A binder for this site on ArsD, an arsenical resistance operon repressor from an Acidiferrobacteraceae bacterium, has to bury nonpolar surface while accommodating the polar groups around it. Valine, proline, alanine and isoleucine lie alongside cysteine-rich loop segments, exposed backbone and charged helical residues.

Target sequence: MTGKLQVYDPVQCCATGACGPDADDEPAQFAASLEWLKSSGVSVERFNLGFEPGEFATNDTVKSKLETEGIECLPLLIANNQVIKTGGYMSRKDLAAAFQLDLPQVLKIDTKNQGSGCCG

Starting minibinder, 87 residues: SIKKILKAFMKEIIKILFKVADELPDDLSEKLLDKMIDSIVDKAIKQLRKAFKDSDDEEDKKAYRIMVKNLKQFKKNLKKFIKKAKQ

Structure prediction before any mutation:
């Protein structure tokens, strides 16, 4: 296991969940990036304030951010006990950098359309 | 907007959540906390209803309905957490 990512989502799910017929922009891309991280050996935990409020209240880092910045600090991303993002999600490139993982960008620029994954 | 309504409501709810997590004195009974949570969440739902009452936008109506559902779920899970924390 190369690391641990914890994602703390807000109650407001319309923009971050699959709301509406075409709500597959940033939330869908982030969900795919989380699946990629899991397949790469990263432990991924994802908590929603509406479903697991206790997880927010018992994590001192999350509690501190909510007390100082309010709900606007969510989504909150924590890598190995350090906050790496507030108020938004991260690209797959930035997630890979945070965990020192290899992306296809190491080898190829645009040699494939499918099958070997994505490169940025 | 939904974000503005949630910002105001969430400030109060987060205070309750953290007071429960810090094991506040016994004078904050489970029944009192349940009433406070109901009051705050029902007020938020009422404000959402008022803001989207006459909307013709289908996306607004969908967003309102999803948020109301999620707030009701949040209320349920807050009460579960309080019950566990109070024993």
């Amino acid at each position: 296991m190369t690391g641990k990512l914890q994602v703390y989502d807000p109650v407001q799910c319309c923009a971050t969940g699959a709301c509406g017929p075409d709500a597959d922009d940033e939330p869908a891309q982030f969900a795919a990036s989380l699946e990629w991280l899991k397949s790469s050996g990263v432990s991924v935990e994802r908590f929603n304030l509406g479903f697991e409020p206790g997880e927010f209240a018992t994590n001192d880092t999350v509690k501190s951010k909510l007390e100082t910045e309010g709900i606007e600090c969510l989504p909150l991303l924590i890598a190995n006990n350090q906050v790496i993002k507030t108020g938004g999600y991260m690209s797959r490139k930035d997630l890979a950098a945070a965990f020192q993982l290899d992306l296809p960008q190491v080898l190829k620029i645009d040699t494939k359309n499918q099958g070997s994954g994505c490169c940025g | 907007s939904i974000k503005k309504i949630l910002k105001a409501f969430m400030k109060e709810i987060i205070k309750i959540l953290f007071k429960v997590a810090d094991e506040l004195p016994d004078d904050l009974s489970e029944k009192l906390l349940d009433k406070m949570i109901d009051s705050i969440v029902d007020k938020a739902i009422k404000q959402l209803r008022k803001a989207f009452k006459d909307s013709d936008d289908e996306e607004d109506k969908k967003a309102y309905r999803i948020m109301v559902k999620n707030l009701k779920q949040f209320k349920k899970n807050l009460k579960k957490f309080i019950k566990k924390a109070k024993q």

The binder meets the target through helices 1 and 3. All structures, and all verdicts that binding rises, falls or holds, are computed rather than measured. Substitutions are made in the working design, the best binder so far, and residues belong to the binder unless identified as the target's.

## Round 1

Problem: What does Asp22→Asn + Phe74→Tyr + Asn77→Phe + Leu78→Glu do to the starting design?

Solution: Predicted affinity falls sharply. Originally, Asp22 pairs with target Lys63, Asn77 hydrogen-bonds to the backbone of target Gly50 and Phe51, and Phe74 and Leu78 cover target Pro53. The variant cannot be placed reliably, so lost polar bonds and a charge beside the proline are only plausible causes.

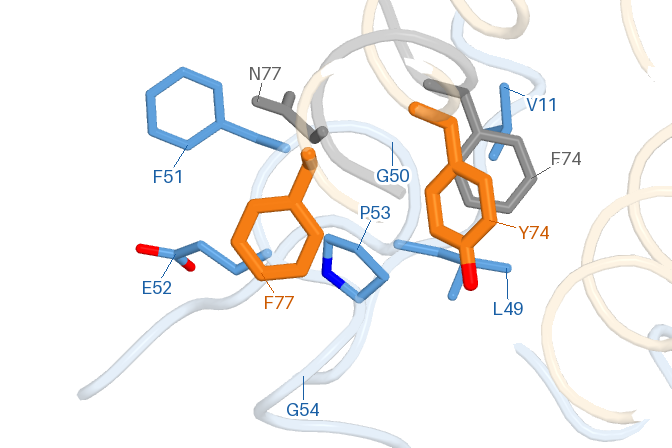
Phe74→Tyr + Asn77→Phe is overlaid on the earlier binding position near target Gly50, Phe51 and Pro53, with old side chains gray, new ones orange and target residues blue. Throughout, dashed lines are the polar contacts of just the one model drawn; the text follows the consensus of the predictions, so the two can differ.

## Round 2

Problem: How does Phe18→Asp fare on helix 1?

Solution: It is strongly disfavored by the calculation. Phe18 rests against target Ala57, Lys63, Leu66 and Glu67. No dependable complex emerges with aspartate, which probably uncovers this patch and brings negative charge near the glutamate.

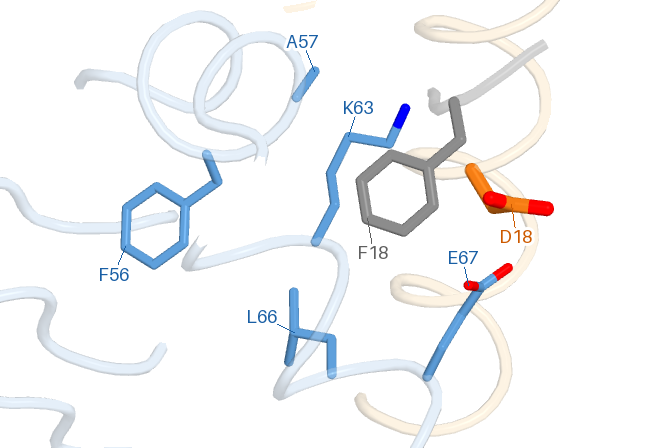
Phe18→Asp is shown with target Ala57, Lys63, Leu66 and Glu67.

## Round 3

Problem: What follows from Asn70→Arg on helix 3?

Solution: Predicted affinity is about unchanged, and Asn70 stays. Asparagine grazes target Val11 and Cys13, whereas arginine hydrogen-bonds to the backbone of target Gln12. Ile14 also gains contact with target Ile71, but Ile66 and Met67 lose target Cys14 and Val11, respectively, perhaps cancelling the gains.

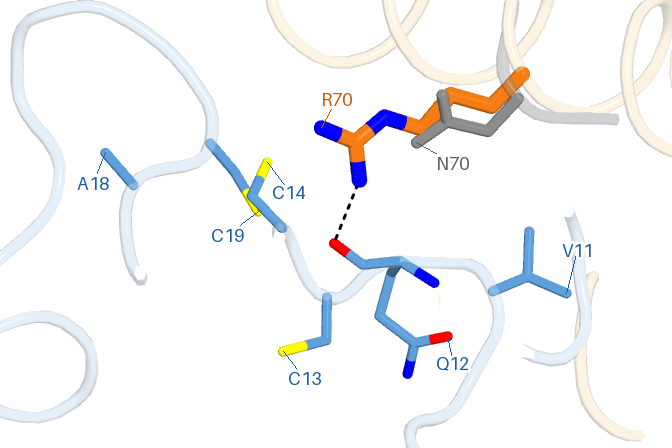
Asn70→Arg appears beside target Val11, Gln12 and Cys13.

## Round 4

Problem: How does Met10→Ile + Leu17→Tyr + Phe74→Trp + Asn77→Tyr compare with the working design?

Solution: It is predicted to bind much more weakly. Met10 normally covers target Val11 and Ile71, while the other three residues converge on target Pro53. Larger rings may crowd that proline, although the new arrangement is too uncertain to tell.

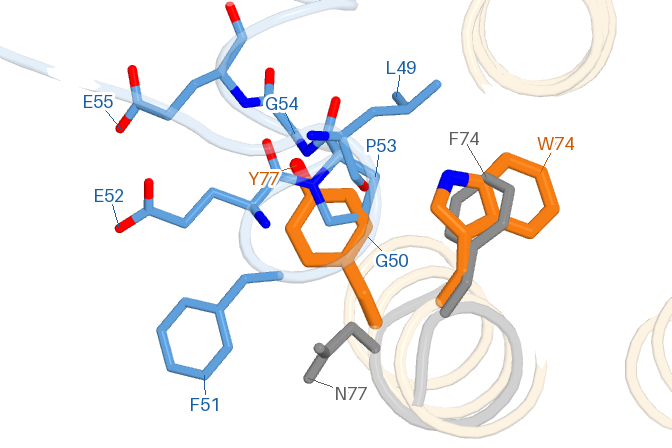
Phe74→Trp + Asn77→Tyr is overlaid on the earlier binding position near target Phe51 and Pro53.

## Round 5

Problem: What is the effect of exchanging rings with Phe81→His?

Solution: Predicted affinity drops steeply. Phe81, on helix 3, lies over target Gly54 and Ala57, whose small size leaves room for a broad ring. Smaller, more polar histidine presumably covers them poorly, though the variant yields no trustworthy complex.

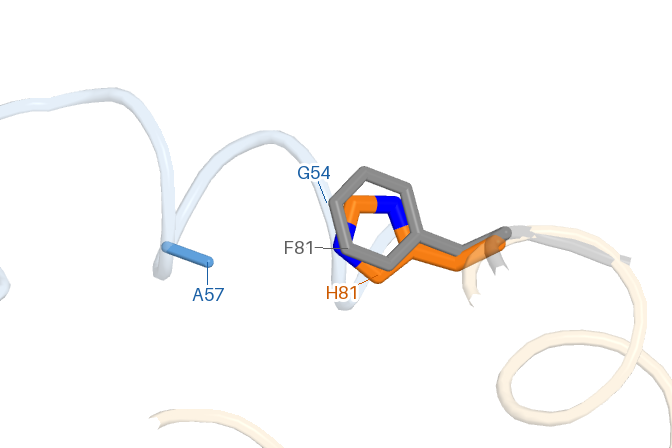
Phe81→His is drawn with target Gly54 and Ala57.

## Round 6

Problem: What happens with Lys3→Asn + Met10→Trp + Phe74→Leu + Asn77→Leu?

Solution: The set is predicted to be severely damaging. Lys3 has no lasting contact, but leucine cannot reproduce Asn77's side-chain hydrogen bonding, and both Met10 and Phe74 normally meet target Val11. With no reliable placement, the cause remains unresolved.

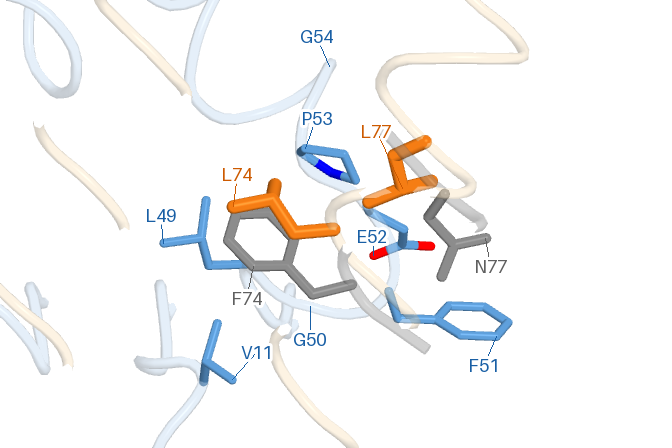
Phe74→Leu + Asn77→Leu is superimposed on the earlier complex near target Val11, Gly50 and Pro53.

## Round 7

Problem: How does Phe18→Ala + Ala63→Glu + Phe74→Glu + Leu78→Met fare?

Solution: It is expected to reduce affinity greatly. The binder's position becomes uncertain. Removing both rings plausibly strips nonpolar cover from target Leu66 and Pro53, and Glu74 would put charge against target Val11 and Leu49.

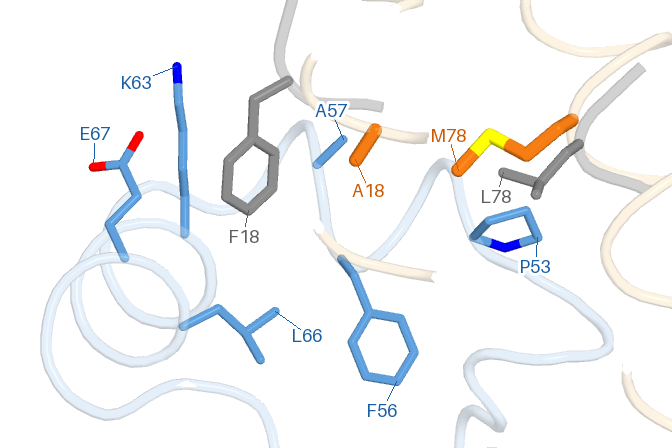
Phe18→Ala + Leu78→Met is overlaid on the earlier binding position near target Pro53, Ala57 and Leu66.

## Round 8

Problem: What comes of Lys3→Met + Lys7→Met + Lys62→Arg?

Solution: Predicted affinity falls. Met7 touches target Ile71 and Glu72 but cannot keep lysine's salt bridge to the latter, and Met67 loses target Gln12. Either loss may contribute, while positions 3 and 62 make no persistent contact before or after.

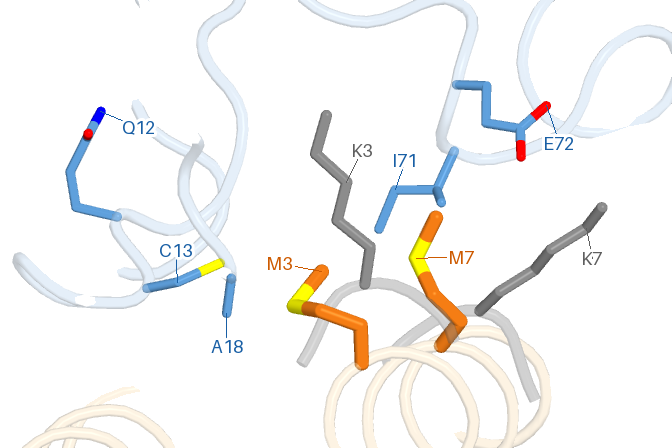
Lys7→Met + Lys3→Met is shown with target Gln12, Ile71 and Glu72.

## Round 9

Problem: How does the calculation judge Leu6→Asp + Asp22→Asn + Ile66→Ala?

Solution: The variant is predicted to bind more weakly. Asp6 finds no partner, Asn22 gives up the salt bridge to target Lys63, and Ala66 only brushes target Cys14, which isoleucine covered. The binder shifts, bringing Ile14 onto target Ile71 but taking Met67 off target Val11 and Gln12, apparently a poor trade.

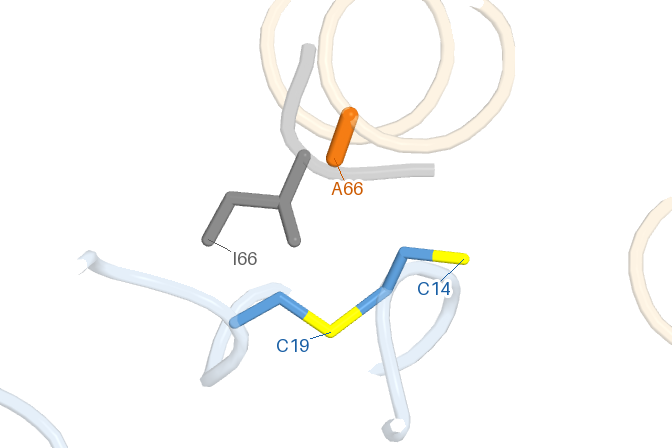
Ile66→Ala appears near target Cys14 and Cys19.

## Round 10

Problem: What does Phe18→Trp + Glu59→Ser + Ala63→Ile + Met67→Phe do?

Solution: The calculation heavily disfavors it. Glu59 and Ala63 offer little direct contact, so extra bulk at position 18, by target Leu66, or 67, by target Val11, is a reasonable suspect. There is no credible complex to confirm this.

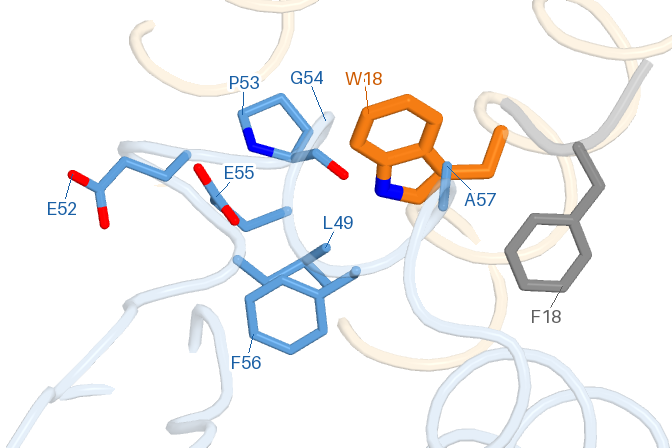
Phe18→Trp is superimposed on the earlier complex with target Pro53, Phe56 and Ala57.

## Round 11

Problem: What results from Leu17→Val + Lys62→Ser + Ile66→Ala + Asn77→Gln?

Solution: A large fall in affinity is predicted. Shortening Leu17 and Ile66 may uncover target Pro53, Ala57 and Cys14, while glutamine may overshoot the target backbone that Asn77 binds. These remain inferences because the variant's placement is unsettled.

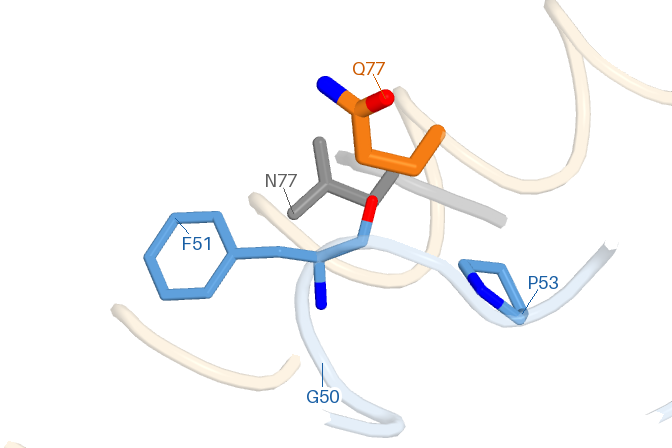
Asn77→Gln is drawn beside target Gly50, Phe51 and Pro53.

## Round 12

Problem: How does Leu6→Phe + Met10→Leu + Ala21→Ile + Ala44→Thr perform?

Solution: It is expected to reduce affinity. Phe6 newly reaches target Val11, Gln12 and Cys13, positions 10 and 21 keep their partners, and Thr44 stays outside the interface. However, Met67 leaves target Val11 and Gln12, Phe18 leaves target Ala57, and Asp22 approaches the like-charged target Glu67. These costs seem to outweigh the added contact.

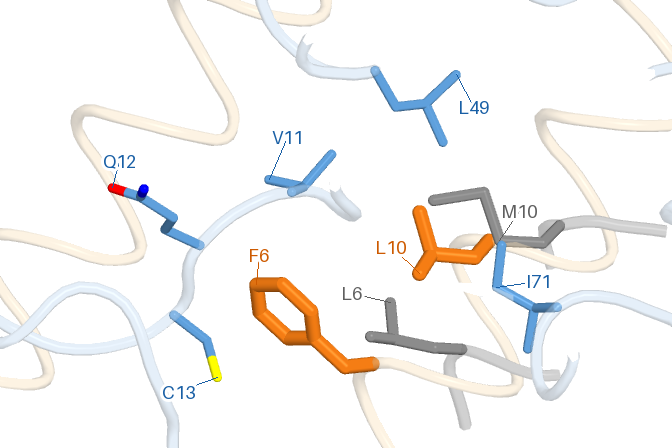
Met10→Leu + Leu6→Phe is shown with target Val11, Cys13 and Ile71.

## Round 13

Problem: What does Ala63→Val do on helix 3?

Solution: Predicted affinity declines. Neither side chain steadily touches the target, so direct contacts do not explain this. Nearby Ile66 loses target Cys14, suggesting an indirect effect of the branched valine.

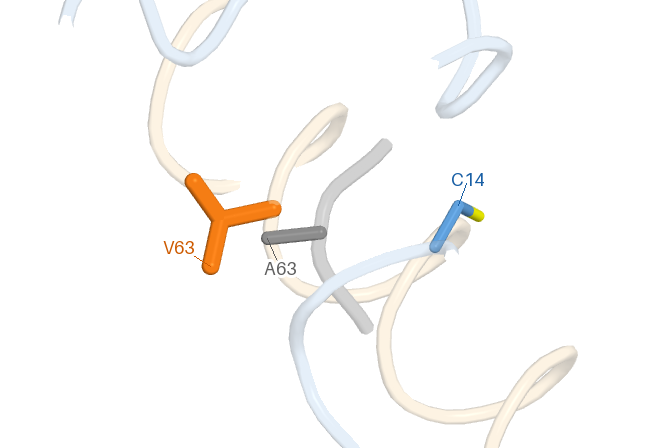
Ala63→Val is shown with target Cys14.

## Round 14

Problem: Where does Leu6→Asn + Leu17→Ser + Ala63→Leu + Asn70→Gln lead?

Solution: Much weaker binding is predicted. All the new side chains merely skim the target, including Ser17, where leucine covered target Pro53 and Ala57. The binder moves, with helix 1 gaining target Pro10, Leu49 and Ile71 while Ile66 and Met67 lose target Cys14, Val11 and Gln12. Lost nonpolar cover may be responsible.

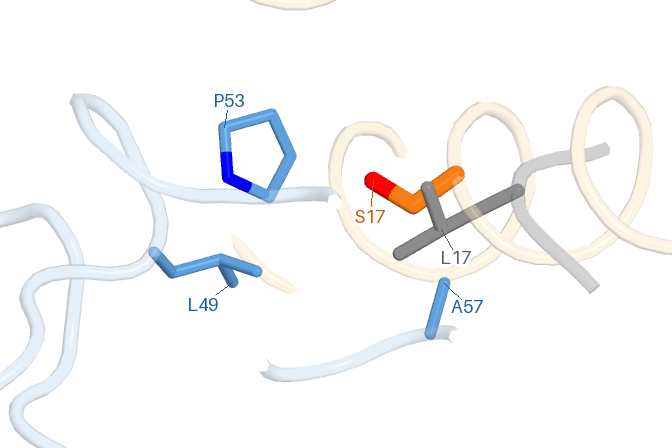
Leu17→Ser appears beside target Leu49, Pro53 and Ala57.

## Round 15

Problem: What is the effect of Lys7→Tyr + Leu17→Phe + Ile66→Tyr?

Solution: The combination is predicted to be highly damaging. Tyr7 cannot form the salt bridge to target Glu72, and rings may fit poorly where aliphatic chains met target Pro53 and Cys14. The new contacts cannot be assigned with confidence.

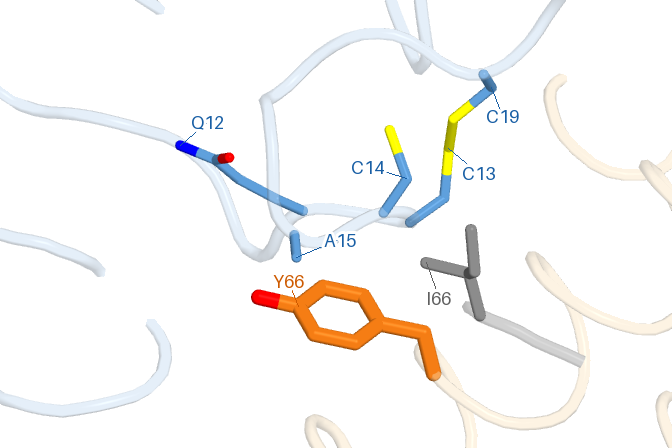
Ile66→Tyr is drawn near target Cys13, Cys14 and Cys19.

## Round 16

Problem: How does Lys7→Met + Ala21→Ile + Phe81→Trp fare?

Solution: Predicted affinity rises, and this becomes the working design. Trp81 keeps target Gly54 and Ala57 and extends to target Thr58. Ile21 retains target Ala57 and adds target Lys63, while Met7 surrenders the salt bridge to target Glu72 and only grazes target Ile71.

The binder shifts, bringing Leu6, Phe9 and Met10 onto target Cys13, Val11 and Pro10, respectively. Leu17 and Phe18 leave target Ala57, and Asp22 loses its salt bridge. Met7 and Ile21 each appeared in disfavored sets, so the broader ring is an attractive explanation, but no variant isolates it.

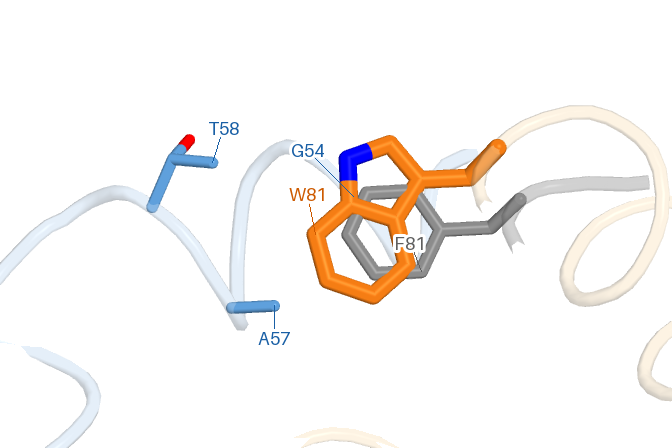
Phe81→Trp is shown with target Gly54, Ala57 and Thr58.

## Round 17

Problem: What follows from Leu6→Gln on helix 1?

Solution: The variant is predicted to bind more tightly, and Gln6 is carried forward. Like leucine, glutamine lies against target Cys13, but its amide also hydrogen-bonds to that residue's backbone. Length combined with a polar tip probably suits this loop.

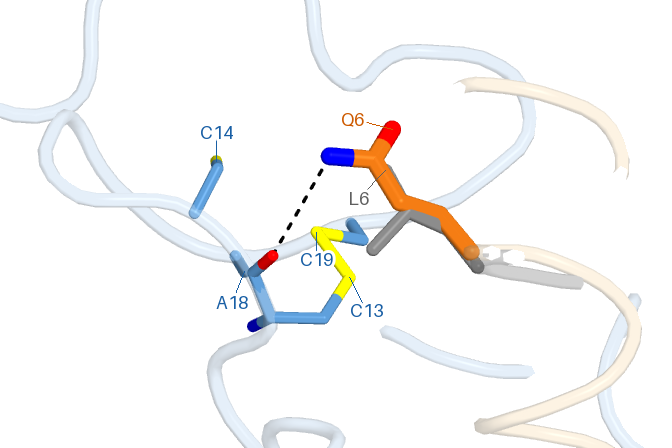
Leu6→Gln appears beside target Cys13 and Cys14.

## Round 18

Problem: What happens with Ile14→Arg + Phe18→Leu + Pro25→Glu + Gln47→Glu?

Solution: The set is favored by the calculation and joins the working design. Where Ile14 touched target Leu66 and Ile71, arginine hydrogen-bonds to the backbone of target Leu66 and Glu67 and lies along target Gly70 and Ile71. Leu18 keeps target Glu67 but releases target Lys63 and Leu66, perhaps making room for arginine. Position 25, previously unengaged, forms a salt bridge with target Lys63, while position 47 on helix 2 stays out of contact. The new polar bonds plausibly help, though individual credit cannot be assigned.

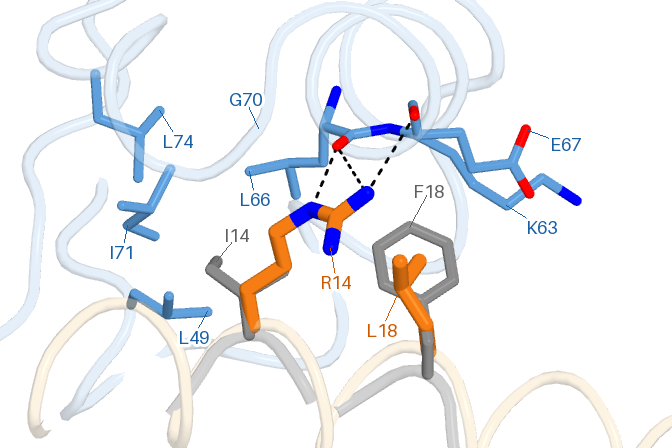
Ile14→Arg + Phe18→Leu is drawn with target Leu66, Glu67, Gly70 and Ile71.

## Round 19

Problem: What does Lys35→Arg do on helix 2?

Solution: It is predicted to be tolerated, with about the same affinity, and is not kept. The charge is preserved, and neither residue has a lasting target contact.

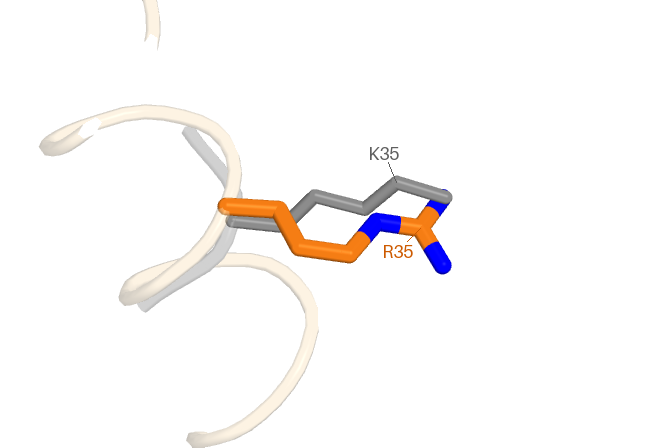
Lys35→Arg is shown with no target residue close enough to draw.

## What the target wants

The best design comes from round 18 and includes the substitutions of rounds 16 and 17. It is predicted to bind far more tightly than the start, with a confidently modelled interface.

Final sequence: SIKKIQMAFMKEIRKILLKVIDELEDDLSEKLLDKMIDSIVDKAIKELRKAFKDSDDEEDKKAYRIMVKNLKQFKKNLKKWIKKAKQ

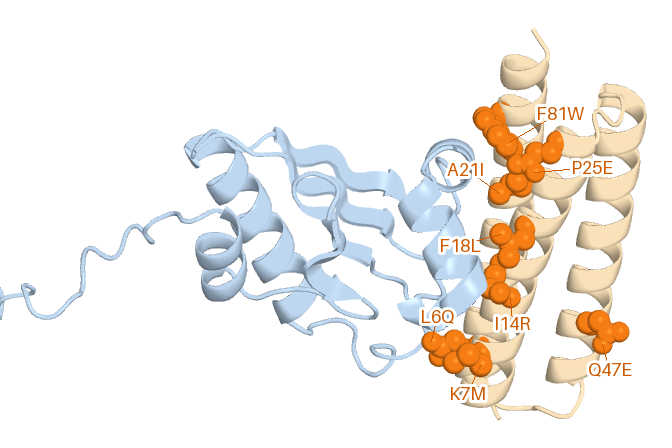
The final complex shows the target in pale blue and the binder in pale orange, with side chains that differ from the start as orange spheres.

On helix 3, the predictions favor a broad aromatic at 81 over target Gly54, Ala57 and Thr58, nonpolar Phe74 and Leu78 around target Pro53, and a short amide at 77 for the backbone of target Gly50. Positions 74, 77 and 78 change only in combinations, so their individual needs are less certain. Ile66, Met67 and Asn70 hold the target's cysteine-rich loop.

On helix 1, they favor glutamine at 6 against target Cys13, although its hydrogen bond is absent from the final model. Nonpolar Phe9, Met10, Ile13 and Ile21 cover the target's hydrophobic patches, arginine at 14 reaches the target backbone alongside Leu18, and glutamate at 25 pairs with target Lys63.

The predictions argue against aspartate at 18, histidine at 81 and valine at 63, each disfavored alone, and more tentatively against shortening Ile66 or adding charge or bulk around target Pro53.